User: The target is a rhodanese-like domain-containing protein from a Candidatus Competibacteraceae bacterium.

Target sequence: MSLRKIAIAVGLLLTAVAGAEPVQDIDNTQLQDLIAAGVPVIDVRTAGEWQQTGIIAGSHLMTFFDEQGKYDAQGWLQALQRIAQPDQPVALICATGGRTKAIGQFLNTQVGYQQVYNVGEGIYAWMKAGHEVVPVE

Starting nanobody, numbered sequentially like the target: DVQLQESGGGLVQAGGSLRLSCAASGSVSSFYAMGWWRQAPGKEREFVARIKNDGDIALADSVKGRFTISIDSAENTLALQMNRLKPEDTAVYYCFALLGRHYWGQGTQVTVSS

Advisor: All structures here are computed, and the effects on binding are estimates that no experiment has tested.

User: The first mutant changes the binder's Phe96 to Asp. This CDR3 residue packs against the target's Ala37. What happens?

Advisor: It falls far behind the starting design in the prediction, with no reliable pose. Asp probably suits the site poorly because it puts a charge where a nonpolar ring covers Ala37's methyl group.

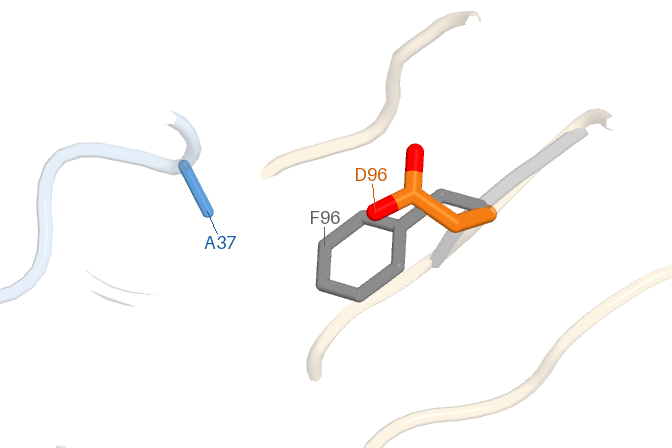
Phe96 to Asp, overlaid on the earlier pose near target Ala37, with the old side chain gray, the new one orange and target residues blue. In every panel, a dashed line is a polar contact in that particular model; the description keeps to bonds found in a majority of the models.

User: What about Phe31 to Leu in CDR1? Phe31 has no steady contact with the target.

Advisor: Predicted binding is improved, and this mutant becomes the incumbent. Leu31 makes no steady contact either, but the binder's His102 now packs against and hydrogen-bonds to target Tyr117, while its Gly100 loses a backbone hydrogen bond to target Gln115. The benefit may be indirect, arising from how the loops settle.

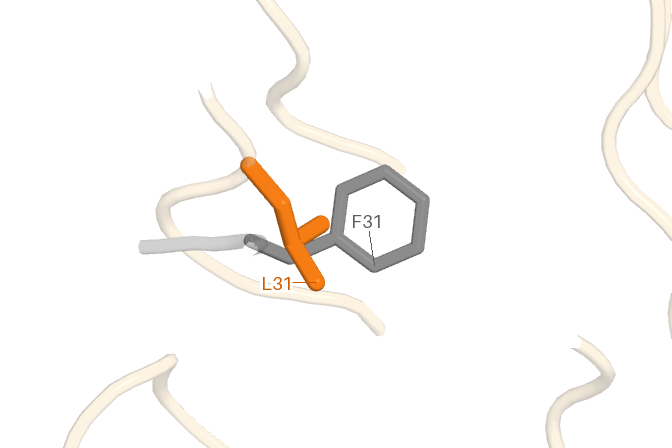
Phe31 to Leu, with no target residue close enough to draw.

User: With Leu31 in place, try Tyr32 to Arg. This CDR1 tyrosine hydrogen-bonds to the backbone of target Gly38 and rests on Pro89.

Advisor: That mutant scores far below the incumbent, and its placement is uncertain. Arg can donate hydrogen bonds, but a flexible, charged chain is probably a poor replacement for a ring lying against proline.

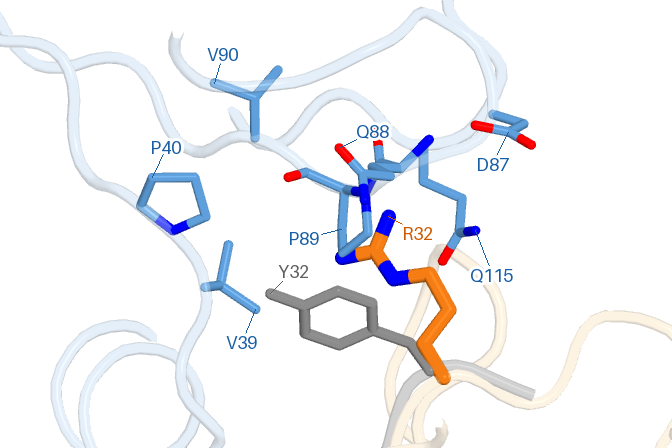
Tyr32 to Arg, overlaid on the earlier pose near target Val39, Pro40 and Pro89.

User: The binder's Arg101, in CDR3, only grazes target Gln115 and Tyr117. How does Arg101 to Met fare?

Advisor: It is expected to be a much weaker binder, and no dependable pose emerges. Such light contacts don't explain so large a loss.

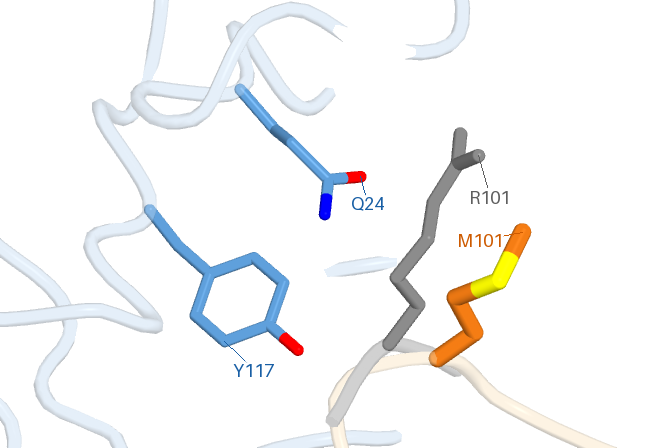
Arg101 to Met, beside target Gln24 and Tyr117.

User: In CDR2, Arg50 hydrogen-bonds to the backbone of target Ala36 and Ala37 and packs on Ala37. What does Arg50 to Tyr do?

Advisor: Predicted binding drops sharply, leaving no trustworthy pose. These alanines lie at the end of a helix, where backbone carbonyls tend to be exposed. Arg can donate hydrogen bonds to neighboring carbonyls at once, which Tyr's hydroxyl probably cannot match.

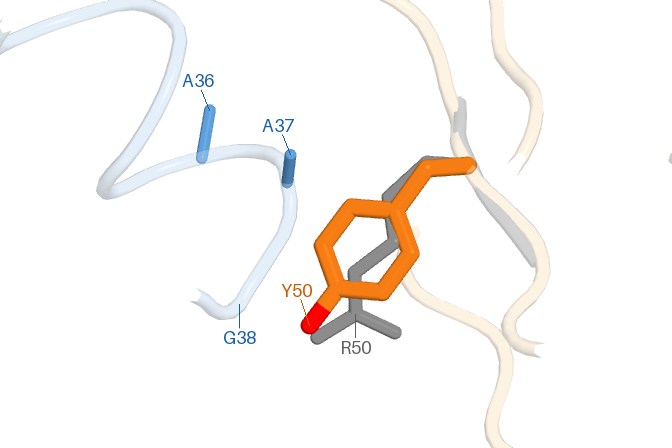
Arg50 to Tyr, overlaid on the earlier pose near target Ala36, Ala37 and Gly38.

User: And the binder's Ala33 to Pro? That CDR1 alanine just brushes target Ala37.

Advisor: The mutant comes out far behind in the prediction and has no convincing placement. Proline restricts the backbone and removes its amide hydrogen, so it may distort the segment that holds the neighboring Tyr32.

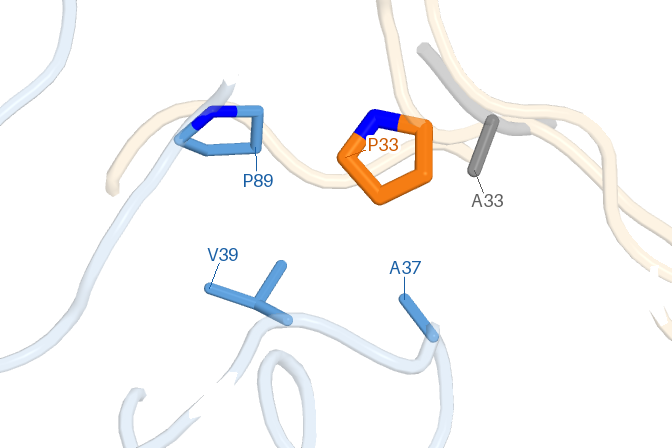
Ala33 to Pro, near target Ala37, Val39 and Pro89.

User: Take Arg50 to Val, replacing the side chain that bonds to the target's Ala36 and Ala37 backbone.

Advisor: Predicted binding is greatly reduced. Val50 hardly reaches either alanine, and its side chain cannot hydrogen-bond. With both Tyr and Val losing, the position seems to need Arg's combination of reach and hydrogen-bond donors.

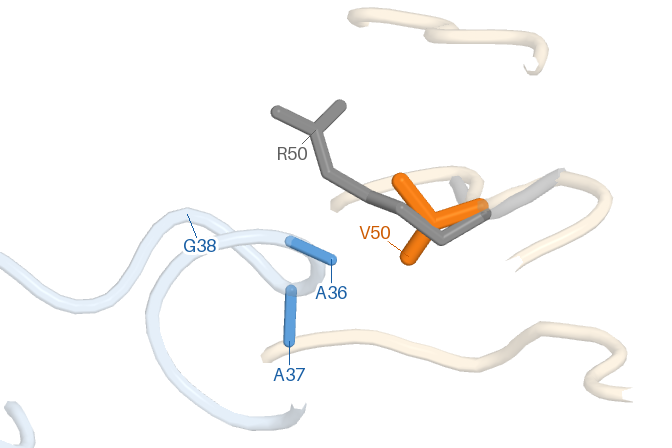
Arg50 to Val, beside target Ala36, Ala37 and Gly38.

User: The binder's His102, in CDR3, packs on target Tyr117 and hydrogen-bonds to it. What about His102 to Pro?

Advisor: This one comes out ahead in the prediction and becomes the incumbent. The pose shifts, and Pro102 makes only glancing contact with Tyr117. The contacts don't account for the gain, though proline may restrain CDR3 in a favorable shape.

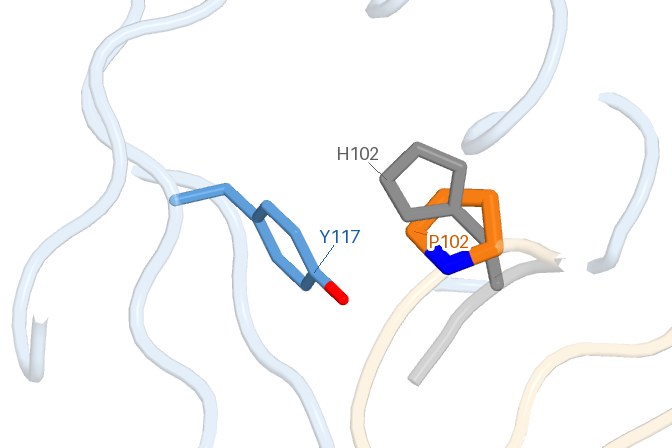
His102 to Pro near target Tyr117, with the old binder overlaid on the new pose.

User: Carrying Leu31 and Pro102 forward, what about Phe96 to Thr? Phe96 still lies against target Ala37.

Advisor: It scores far below the incumbent, without a credible pose. Thr is uncharged, so Asp's charge is probably not the whole story at this position. Both substitutions remove a large nonpolar surface that seems necessary to cover Ala37.

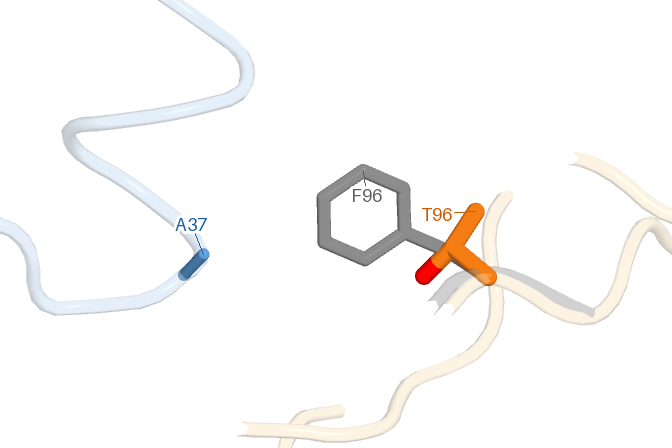
Phe96 to Thr, overlaid on the earlier pose near target Ala37.

User: Tyr32 now packs on target Gly38, Val39 and Pro89 and keeps its hydrogen bond to the Gly38 backbone. How does Tyr32 to Thr do?

Advisor: The prediction puts it far behind, with no clear docking position. Thr retains a hydroxyl but is probably too short to deliver it to the same spot or cover the same surface.

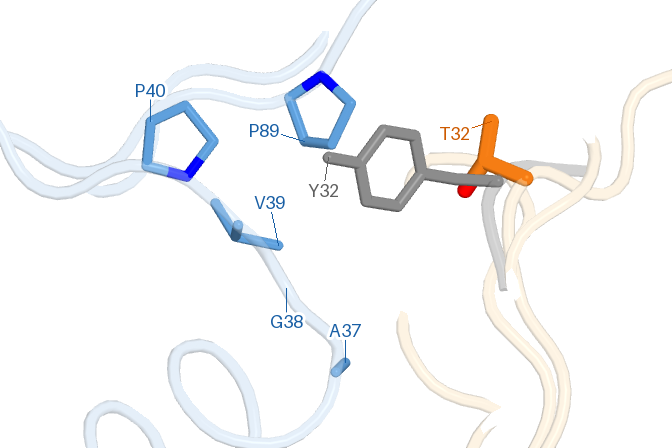
Tyr32 to Thr, overlaid on the earlier pose near target Gly38, Val39 and Pro89.

User: The binder's Val28, in CDR1, packs against target Ile6. What comes of Val28 to Ile?

Advisor: Predicted binding is essentially unchanged, so the incumbent stays. The pose shifts and Ile28 has no steady target contact, which suggests that touching Ile6 contributes little.

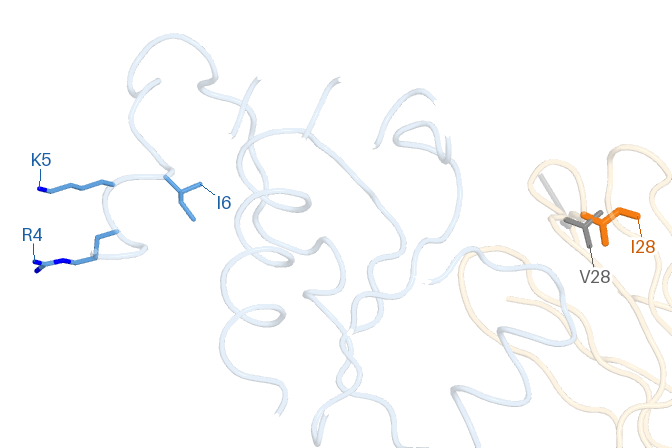
Val28 to Ile, near target Arg4, Lys5 and Ile6.

User: Consider Tyr32 to His, a different ring at the position contacting target Gly38, Val39 and Pro89.

Advisor: A much weaker binder is expected. In a shifted pose, His32 still packs on Pro89 but loses the hydrogen bond and the packing against Gly38 and Val39. The smaller ring apparently cannot span the whole patch.

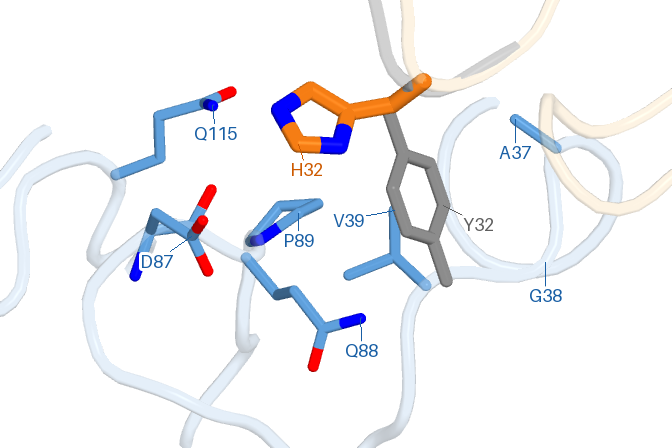
Tyr32 to His, near target Gly38, Val39 and Pro89.

User: What about Gly100 to Ser in CDR3? The glycine lightly touches target Gln24, Gln115 and Tyr117.

Advisor: It scores about level with the incumbent, which is retained. The pose moves, and the backbones of the binder's Ser100 and Leu99 both hydrogen-bond to target Gln115. These bonds may merely replace ones the same groups would make with water.

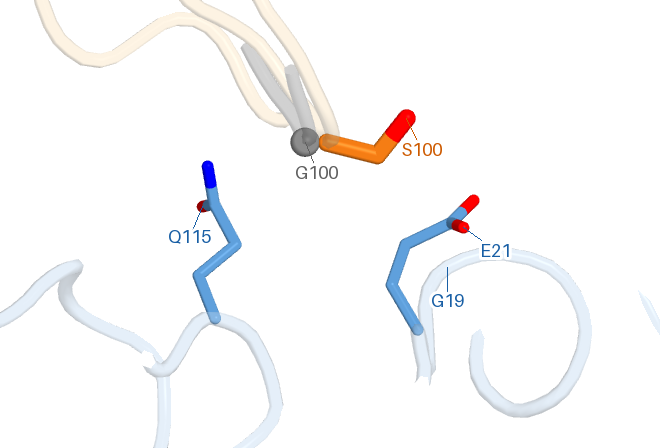
Gly100 to Ser, near target Gly19, Glu21 and Gln115.

User: Arg101 also skims target Gln24, Gln115 and Tyr117 in the incumbent. How does Arg101 to Thr compare?

Advisor: Predicted binding is reduced. The pose shifts, Thr101 grazes Gln24 and Tyr117, and the binder's Gly100 gains backbone hydrogen bonds to Gln24, Gln115 and Tyr117. Since Met also loses here, Arg's charge or its influence on the loop may matter, but the contacts don't settle it.

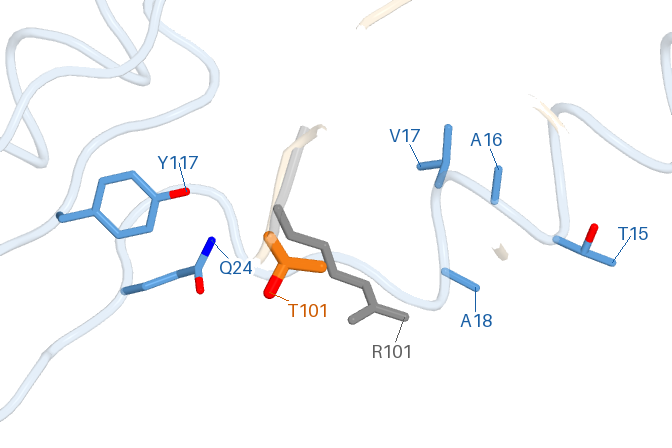
Arg101 to Thr, near target Ala18, Gln24 and Tyr117.

User: Try Tyr32 to Leu, where the tyrosine bonds to target Gly38 and packs across Gly38, Val39 and Pro89.

Advisor: It trails by a wide margin in the prediction and yields no reliable pose. Leu is nonpolar but has neither a flat ring nor a hydroxyl. Together with Arg, Thr and His, it suggests that the site needs Tyr's shape and hydrogen bonding combined.

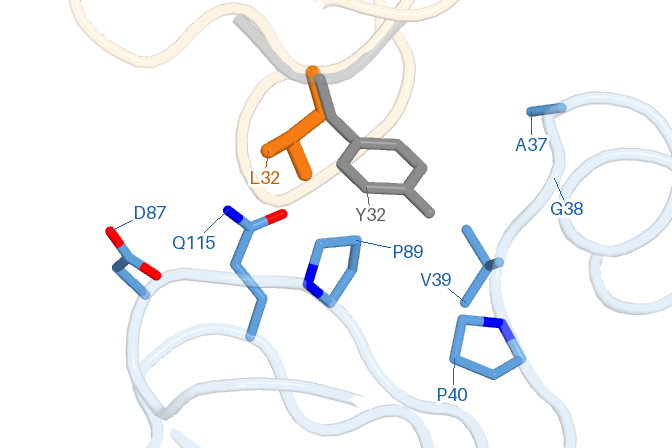
Tyr32 to Leu, overlaid on the earlier pose near target Gly38, Val39 and Pro89.

User: The binder's Leu98, in CDR3, packs on target Leu34. What does Leu98 to Tyr give?

Advisor: The mutant scores far below the incumbent. In a shifted pose, Tyr98 packs on target Leu34 and Ala37 and hydrogen-bonds to Tyr117. The binder's Ala33 gains packing on Ala37, and its Lys52 packs on Gly38 and bonds to that backbone. However, Tyr32 stops packing on Gly38, and framework Trp37 loses both its hydrogen bond and its packing with target Asp33. The bulkier ring probably pushes the binder off contacts worth more than the new ones.

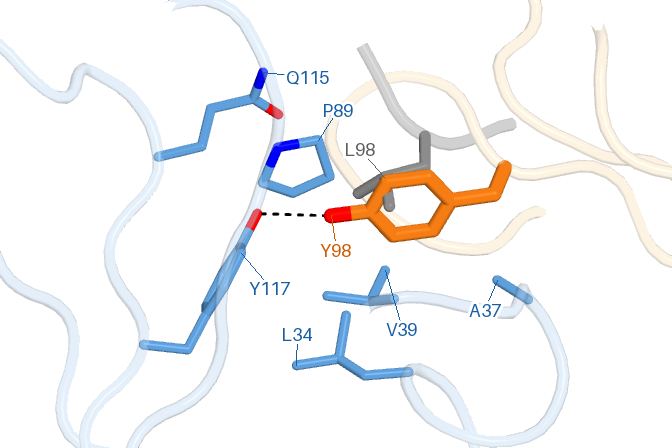
Leu98 to Tyr, near target Leu34, Ala37 and Tyr117.

User: And Leu98 to Val, at that same contact with target Leu34?

Advisor: Predicted binding falls steeply, and the pose is unresolved. Val may be too short to reach Leu34. With the larger Tyr also losing, the site appears to demand a close fit in size.

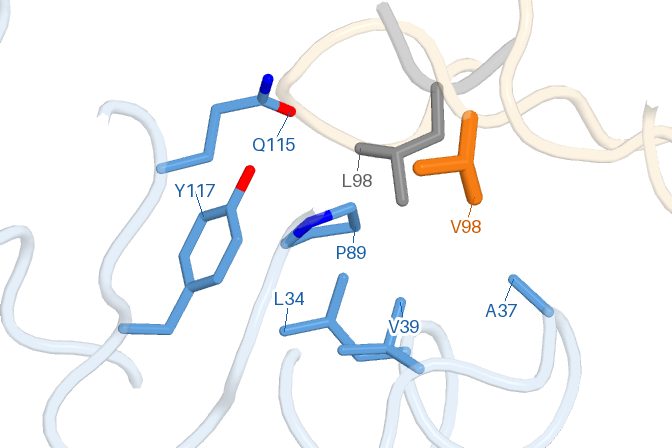
Leu98 to Val, near target Leu34, Ala37 and Val39.

User: How about Gly26 to Lys in CDR1? Gly26 has no steady target contact.

Advisor: It comes out behind in the prediction. Lys26 makes no steady contact either, although the pose shifts and the binder's Gly100 gains backbone hydrogen bonds to target Gln24, Gln115 and Tyr117. The contacts leave the loss unexplained, but CDR1 may depend on glycine's flexibility here.

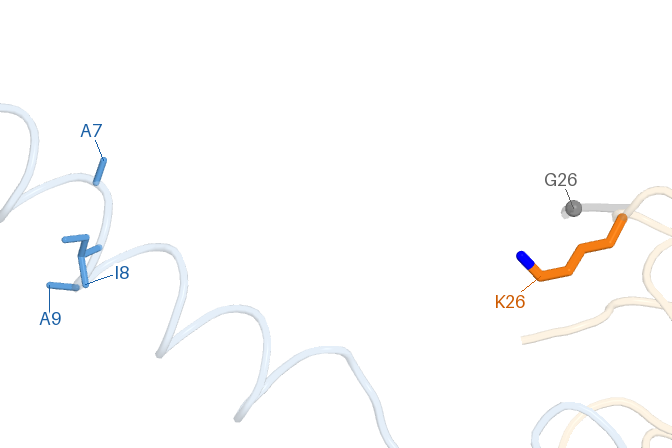
Gly26 to Lys, near target Ala7, Ile8 and Ala9.

User: Which design is best overall?

Advisor: The one combining Phe31 to Leu with His102 to Pro. It scores far above the starting design and has a confidently modeled interface, in which Leu31 packs on target Leu3.

Final sequence: DVQLQESGGGLVQAGGSLRLSCAASGSVSSLYAMGWWRQAPGKEREFVARIKNDGDIALADSVKGRFTISIDSAENTLALQMNRLKPEDTAVYYCFALLGRPYWGQGTQVTVSS

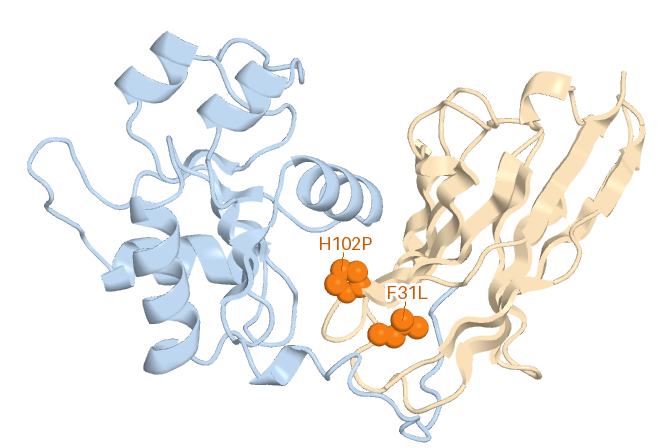
The final complex, with the target pale blue, the binder pale orange and side chains that differ from the start shown as orange spheres.

User: What does this target want from a binder?

Advisor: The predictions favor a close fit around the target's Asp33 to Val39 stretch and nearby Pro89. On the binder, that means Tyr32 to bond with Gly38 and cover Val39 and Pro89, Arg50 to engage the Ala36 and Ala37 backbone, a large nonpolar ring at 96 against Ala37, and a leucine-sized side chain at 98 against Leu34.

The binder's framework also takes part, though none of these residues is tested by substitution. Trp37 hydrogen-bonds to target Asp33 and packs on Asp33, Ala36 and Ala37. Arg45 forms a salt bridge with Asp33, Trp104 packs against Asp33, and Phe47 rests on Ala36.

Around this core, the predictions favor Leu31 and Pro102, tolerate Ile28 and Ser100, and prefer keeping Gly26 and Arg101. They argue against proline at binder position 33, small polar residues at 96, resizing Leu98 and replacing Tyr32 or Arg50. Extra backbone hydrogen bonds to target Gln24, Gln115 or Tyr117 do not by themselves signal stronger predicted binding.